Engineer: Which surface does this nanobody cover on its target, an archaeal Toprim domain-containing protein?

Analyst: It covers an exposed strand, the following loop and the faces of nearby helices. All structures and outcomes here are computed predictions, with no experimental measurements behind them.

Engineer: The target is: MIDAYIEKNLKVPVIVEGAKDSEALRELGFKGKIIVFNSGLSVVAFCEELSYRESRLIILVDFDRTGSILRKRLSSLLSASIQEVDTDLWEYIRGHFPIRTVEELPSIIGLVGKEVQGNHGTRKAPRNKVK

The starting nanobody, numbered sequentially along its chain, is: QVQLVESGGGLVQPGGSLRLSCAASGFTSSIAFLAWFRQAPGKEREGVSWLNTRTGSTTYVDSVKDRFTISRHNANNTVYLQMNMLKPEDTAIYYCAAISRNDSDGTLRFSIYWGQGTQVTVSS

This is the structural model for those sequences.
Amino acid sequence: MIDAYIEKNLKVPVIVEGAKDSEALRELGFKGKIIVFNSGLSVVAFCEELSYRESRLIILVDFDRTGSILRKRLSSLLSASIQEVDTDLWEYIRGHFPIRTVEELPSIIGLVGKEVQGNHGTRKAPRNKVK
Amino acid sequence: QVQLVESGGGLVQPGGSLRLSCAASGFTSSIAFLAWFRQAPGKEREGVSWLNTRTGSTTYVDSVKDRFTISRHNANNTVYLQMNMLKPEDTAIYYCAAISRNDSDGTLRFSIYWGQGTQVTVSS
């Protein structure tokens, strides 16, 4: 799943909530555009700025209750003018990992990677597909 | 270097009006928004209004909607906040802000340049 979004991010920007979240995505191998949601703009002003600049966006804000509210609000406001607003990675991560923020994701993926490392000699790398 | 200087604060009775001014200098093309923030005693600084420098579009927090108006006079690089129907809860230090786009290493951030603030006091 995550590898598919590393590839998608080469063409589609990812919105994260803070600077440490952007650093975590870079550590995971995201090399495309990342947009940091900053408390300096209202949600409406932030969405207005993005609507003139972008046609496709991935939303990857915090996974707690406040982040869920922000995700819904961003998706609602942006969908009026943006061709694609992708929340599937957000839903996948929230459903599979007990974390509150994207900042936490590299350490959880490292634990999963240790299990994969132990089964080293015999298989195709499993990947989730981009939907 | 972006510099912002507020003026026009003061003491006013409830229901009154004030107009704040913000003299801006050192602007760069990266300034995406001009804005007003406020900080009441014992509270965190909060956004009040935003003006998109490209489109002229304006945004307001719900508590000031229909009472406050942000505007800009391009000829003299001045941002205004017209405050009408003032209430005691509007008492705060008001800050002018310029919000710039910073696109470094493929990461887009918004950075805020702050003025020094001007006191607005609404008392009965």

What happens with alanine 32 to serine in the binder's CDR1 and serine 57 to phenylalanine in CDR2?

Analyst: Ala32 grazes target Glu49, and Ser57 hydrogen-bonds to target Glu48. Predicted affinity rises, making this candidate the reference, our running best. Ser32 remains marginal, while Phe57 packs against target Val44 and Glu48, and binder Asn52 gains a hydrogen bond to Glu49. The ring plausibly buries more helix surface, though neither change is isolated.

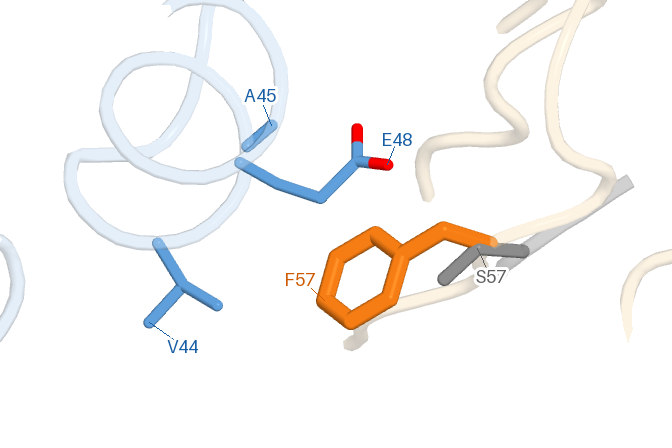
Serine 57 to phenylalanine near target Val44, Ala45 and Glu48, with the old side chain gray, the new orange and target residues blue. Dashes in these pictures mark polar contacts in a single prediction; a bond that most other predictions lack is treated as absent in the text.

Engineer: What about serine 32 to glycine, phenylalanine 33 to aspartate and, in CDR3, arginine 101 to lysine?

Analyst: Ser32 brushes target Glu49, Phe33 rests on Leu41, Ala45 and Glu49, and Arg101 salt-bridges Glu49. Predicted affinity falls sharply, with no reliable pose. Aspartate may suit a greasy patch bordered by glutamates poorly.

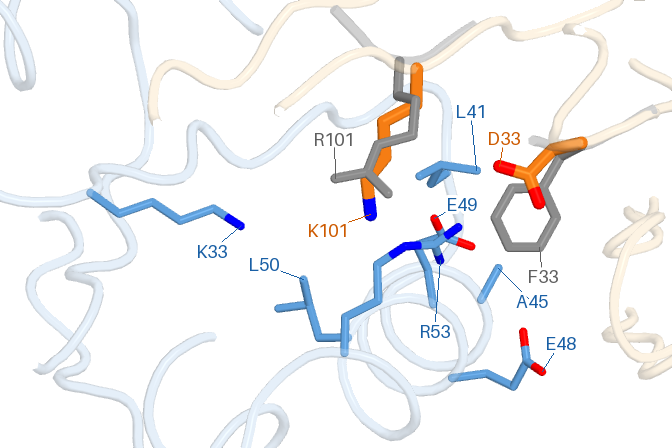
Phenylalanine 33 to aspartate and arginine 101 to lysine, overlaid near target Leu41, Glu49 and Arg53.

Engineer: And phenylalanine 57 to leucine with leucine 108 to asparagine?

Analyst: Phe57 covers target Val44 and Glu48. Leu108 packs against target Ile35 and pairs its backbone with Ile34 and Val36. This candidate is far less likely to bind, by the model, and its placement is uncertain. Asparagine could keep the backbone bonds but probably sacrifices hydrophobic packing.

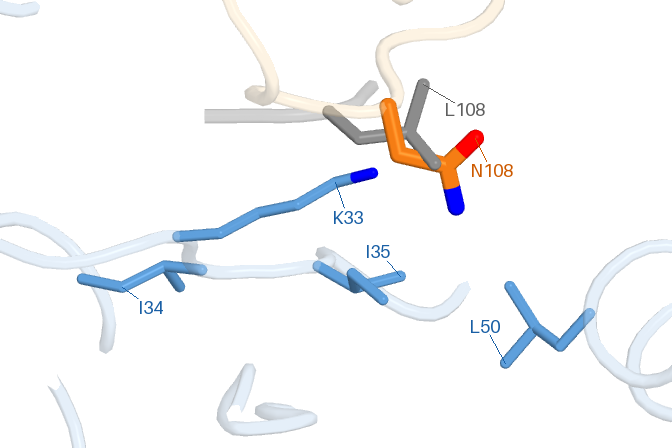
Leucine 108 to asparagine, overlaid near target Ile34 and Ile35.

Engineer: How about phenylalanine 33 to isoleucine and phenylalanine 57 to tyrosine?

Analyst: Both rings lie on the target's Val44 to Glu49 stretch, with Phe33 also reaching Leu41. The predicted effect is strongly negative. The binder docks differently, Ile33 meeting target Pro98 and Ile108, and Tyr57 meeting Gly95 and His96. The original site may depend on those rings' shapes.

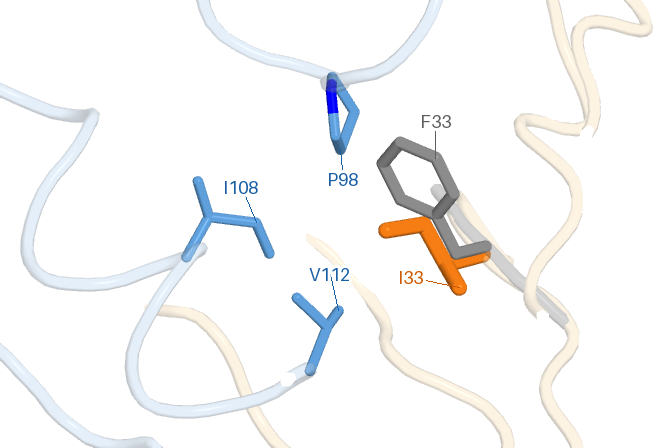
Phenylalanine 33 to isoleucine near target Pro98 and Ile108, with the earlier binder overlaid.

Engineer: Suppose we take phenylalanine 33 to tyrosine and isoleucine 99 to valine?

Analyst: Both original residues touch target Leu41. The candidate is predicted to bind far worse, and no dependable pose emerges. A buried hydroxyl, a shorter side chain or both might spoil that packing.

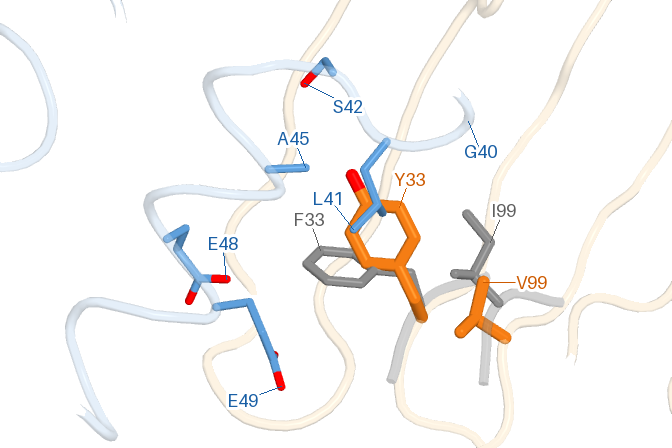
Phenylalanine 33 to tyrosine and isoleucine 99 to valine, overlaid near target Leu41 and Ala45.

Engineer: What of phenylalanine 57 to glycine and glycine 106 to proline?

Analyst: Phe57 sits against target Val44 and Glu48, while Gly106's backbone bonds to Arg26 and Ile34. The pair is expected to reduce affinity greatly, leaving the pose unresolved. Glycine offers no side chain to pack, and proline, rigid and lacking an amide hydrogen, could disrupt strand pairing.

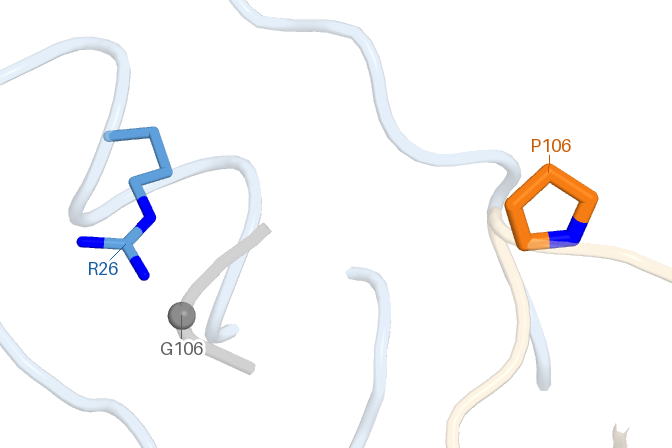
Glycine 106 to proline, overlaid near target Arg26.

Engineer: Consider tryptophan 50 to aspartate, asparagine 52 to arginine and phenylalanine 57 to tyrosine.

Analyst: Trp50 hydrogen-bonds to the target's Gly40 backbone and covers Leu41, Ser42 and Ala45. Asn52 bonds to Glu48 and Glu49, and Phe57 touches Val44 and Glu48. Predicted affinity falls steeply, without a trustworthy pose. Trading the broad indole for a small charge is one likely cause.

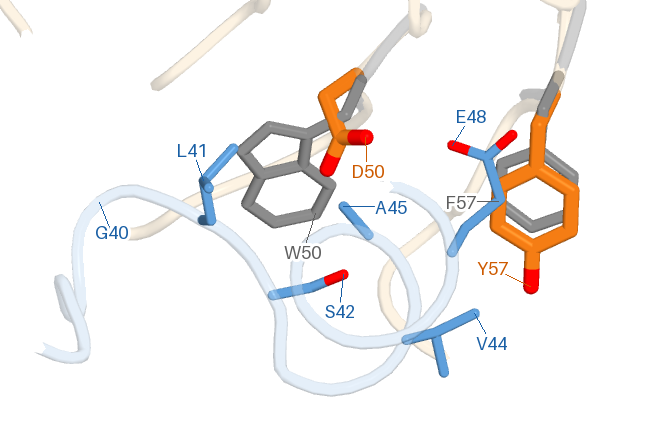
Tryptophan 50 to aspartate and phenylalanine 57 to tyrosine, overlaid near target Gly40, Leu41 and Val44.

Engineer: How do threonine 59 to tyrosine and threonine 107 to methionine fare?

Analyst: Thr59 contacts target Val44 and Ala45, and Thr107 hydrogen-bonds to Arg26. The predicted effect is heavily negative. Met107 meets target Ser22 and Tyr59 adds a hydrogen bond to Glu48, but binder Asn52 loses Glu48 and Trp50 loses Ala45. The tyrosine may displace its neighbors.

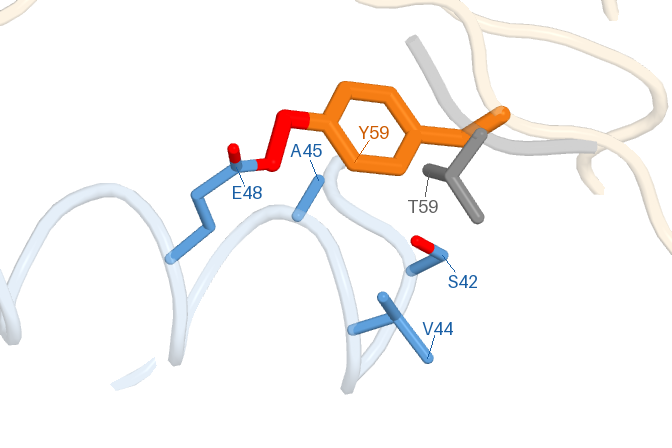
Threonine 59 to tyrosine near target Val44, Ala45 and Glu48.

Engineer: And aspartate 103 to glutamate with threonine 107 to valine?

Analyst: Asp103 only skims target Lys33, and Thr107 bonds to Arg26. This candidate is predicted to bind better and becomes the reference. Glu103 still just skims Lys33, Val107 packs against target Ser22, and both positions 106 and 107 lose their Arg26 bonds. Those bonds appear dispensable, and compact valine may fit where methionine is too long.

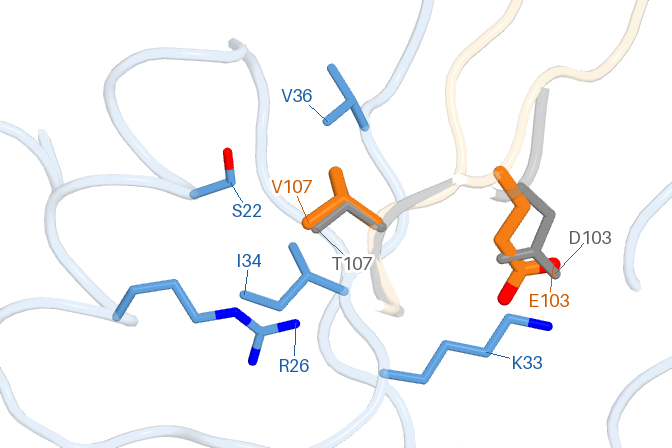
Aspartate 103 to glutamate and threonine 107 to valine near target Ser22, Arg26 and Lys33.

Engineer: What follows from serine 32 to arginine, tryptophan 50 to phenylalanine and phenylalanine 57 to aspartate?

Analyst: Ser32 grazes target Glu49, Trp50 spans the Gly40 loop, and Phe57 covers Val44 and Glu48. By the model, binding is much less likely, with no settled pose. Aspartate may repel Glu48, and phenylalanine cannot donate tryptophan's hydrogen bond.

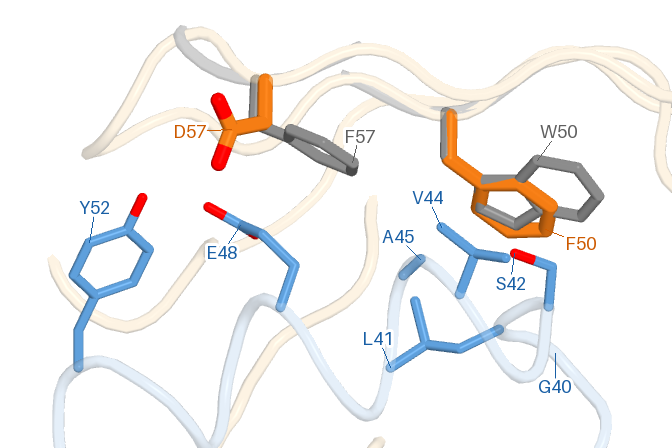
Tryptophan 50 to phenylalanine and phenylalanine 57 to aspartate, overlaid near target Gly40 and Glu48.

Engineer: What if tryptophan 50 to phenylalanine comes with arginine 54 to phenylalanine?

Analyst: Trp50 bonds to target Gly40, and Arg54 leans on target Tyr52, near the like-charged Arg53. Predicted affinity falls a long way, and the pose is indeterminate. An aromatic ring alone may not suffice at 50, though losing Arg54 could contribute.

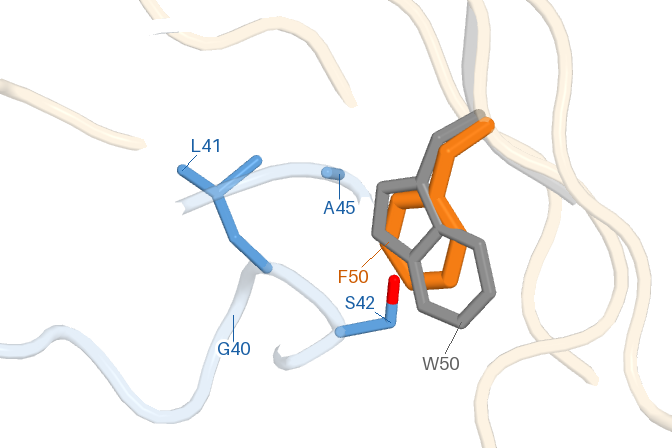
Tryptophan 50 to phenylalanine, overlaid near target Gly40, Leu41 and Ser42.

Engineer: How about threonine 53 to isoleucine, aspartate 105 to glycine and isoleucine 112 to threonine?

Analyst: Thr53 has no consistent target contact, Asp105's backbone bonds to target Arg26, and Ile112 touches Gly40. The changes are expected to enhance affinity, so this becomes the reference. Ile53 stays clear of the target, Gly105 keeps the backbone bond, Thr112 hardly reaches Gly40, and binder Asn52 loses its Glu49 bond. These contacts leave the gain unexplained.

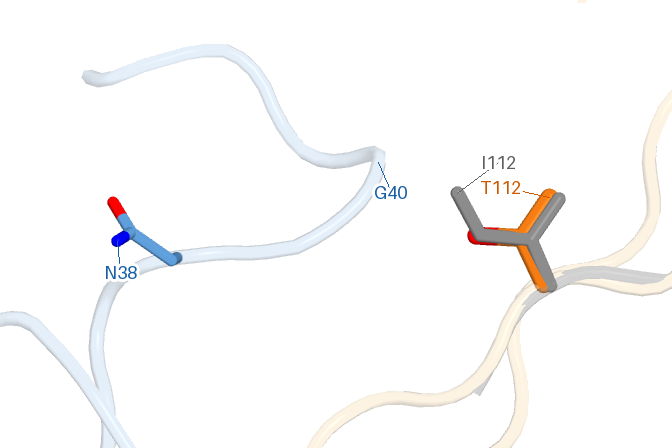
Isoleucine 112 to threonine near target Asn38 and Gly40.

Engineer: And tryptophan 50 to glutamine with isoleucine 99 to tyrosine?

Analyst: Both original residues contact target Gly40 and Leu41, and Trp50 also covers Ser42 and Ala45. The candidate is predicted to bind much worse. Gln50 touches Leu41 and bonds to Ser42's backbone, while Tyr99 bonds to Gly40's backbone and reaches Asn38. Binder Thr59 loses target Val44. The new polar bonds apparently cannot replace the indole's packing.

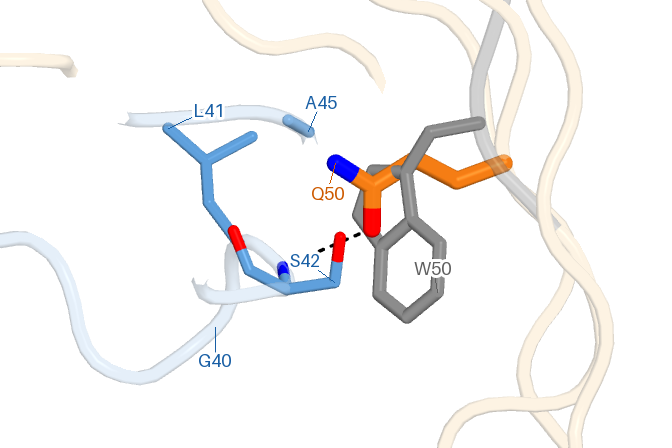
Tryptophan 50 to glutamine near target Gly40, Leu41, Ser42 and Ala45.

Engineer: What about asparagine 52 to isoleucine and arginine 54 to lysine?

Analyst: Asn52 hydrogen-bonds to target Glu48, and Arg54 lies against Tyr52. The predicted effect is negative. Ile52 touches Glu48 without bonding, Lys54 makes no lasting contact, and binder Thr55 loses its Glu48 bond. Binder Phe110 gains contact with target Asn38, but that seemingly cannot offset the losses along the helix.

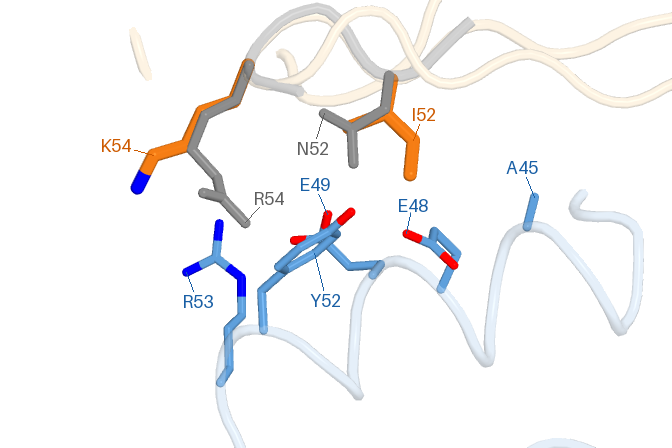
Asparagine 52 to isoleucine and arginine 54 to lysine near target Glu48 and Tyr52.

Engineer: And asparagine 52 to aspartate, arginine 54 to leucine and phenylalanine 57 to valine?

Analyst: The originals respectively bond to target Glu48, lean on Tyr52, and cover Val44 and Glu48. Predicted affinity falls markedly. Asp52 sits near the negative Glu48 and Glu49, Leu54 only brushes target Arg53, and Val57 misses Val44. Repulsion and lost packing probably combine.

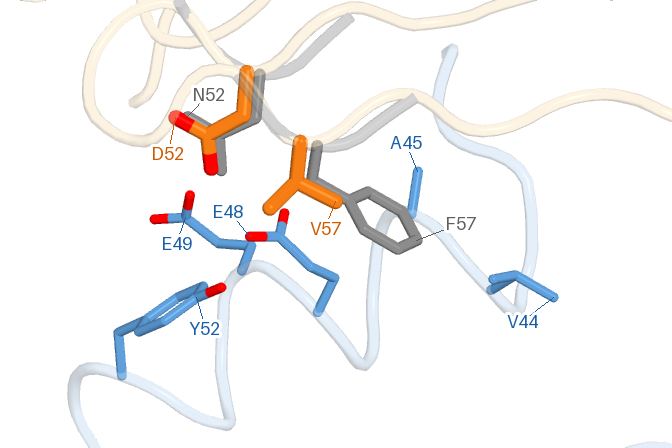
Asparagine 52 to aspartate and phenylalanine 57 to valine near target Val44, Glu48 and Glu49.

Engineer: Which design comes out best overall?

Analyst: It carries Ser32, Ile53, Phe57, Glu103, Gly105, Val107 and Thr112, and is predicted to bind far better than the start. In its confidently modelled interface, Glu103 salt-bridges target Lys33.

Its sequence is: QVQLVESGGGLVQPGGSLRLSCAASGFTSSISFLAWFRQAPGKEREGVSWLNIRTGFTTYVDSVKDRFTISRHNANNTVYLQMNMLKPEDTAIYYCAAISRNESGGVLRFSTYWGQGTQVTVSS

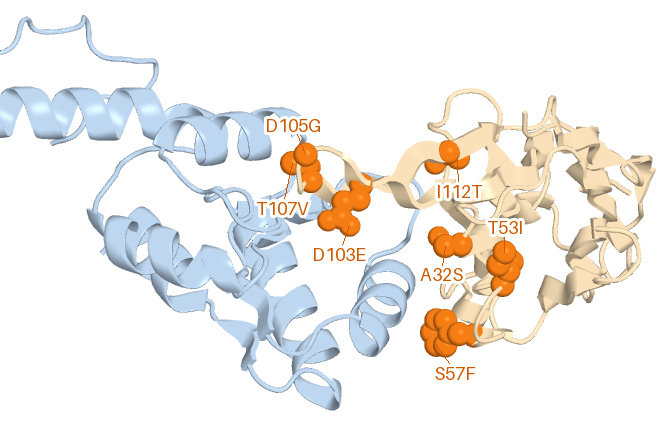
The final complex, target pale blue and binder pale orange, with side chains differing from the start as orange spheres.

Engineer: What does this target want from a binder?

Analyst: The predictions favor hydrophobic cover for target Leu41 from binder Phe33, Trp50, Ile99 and Phe110, with the tryptophan also bonding to Gly40's backbone. Along the helix, they favor binder Phe57 and small Thr59 over target Val44, neutral hydrogen-bonding Asn52 and Thr55 at Glu48, Arg54 against Tyr52, and Arg101 paired with Glu49. On the strand, they favor backbone pairing through binder Gly106 and hydrophobic Leu108, with compact Val107 between them.

Because changes come in groups, individual roles remain inferences. The predictions argue against replacing the rings at binder positions 33, 50 and 57, placing acids near target Glu48 and Glu49, putting proline in the paired strand, or giving up close packing for extra hydrogen bonds.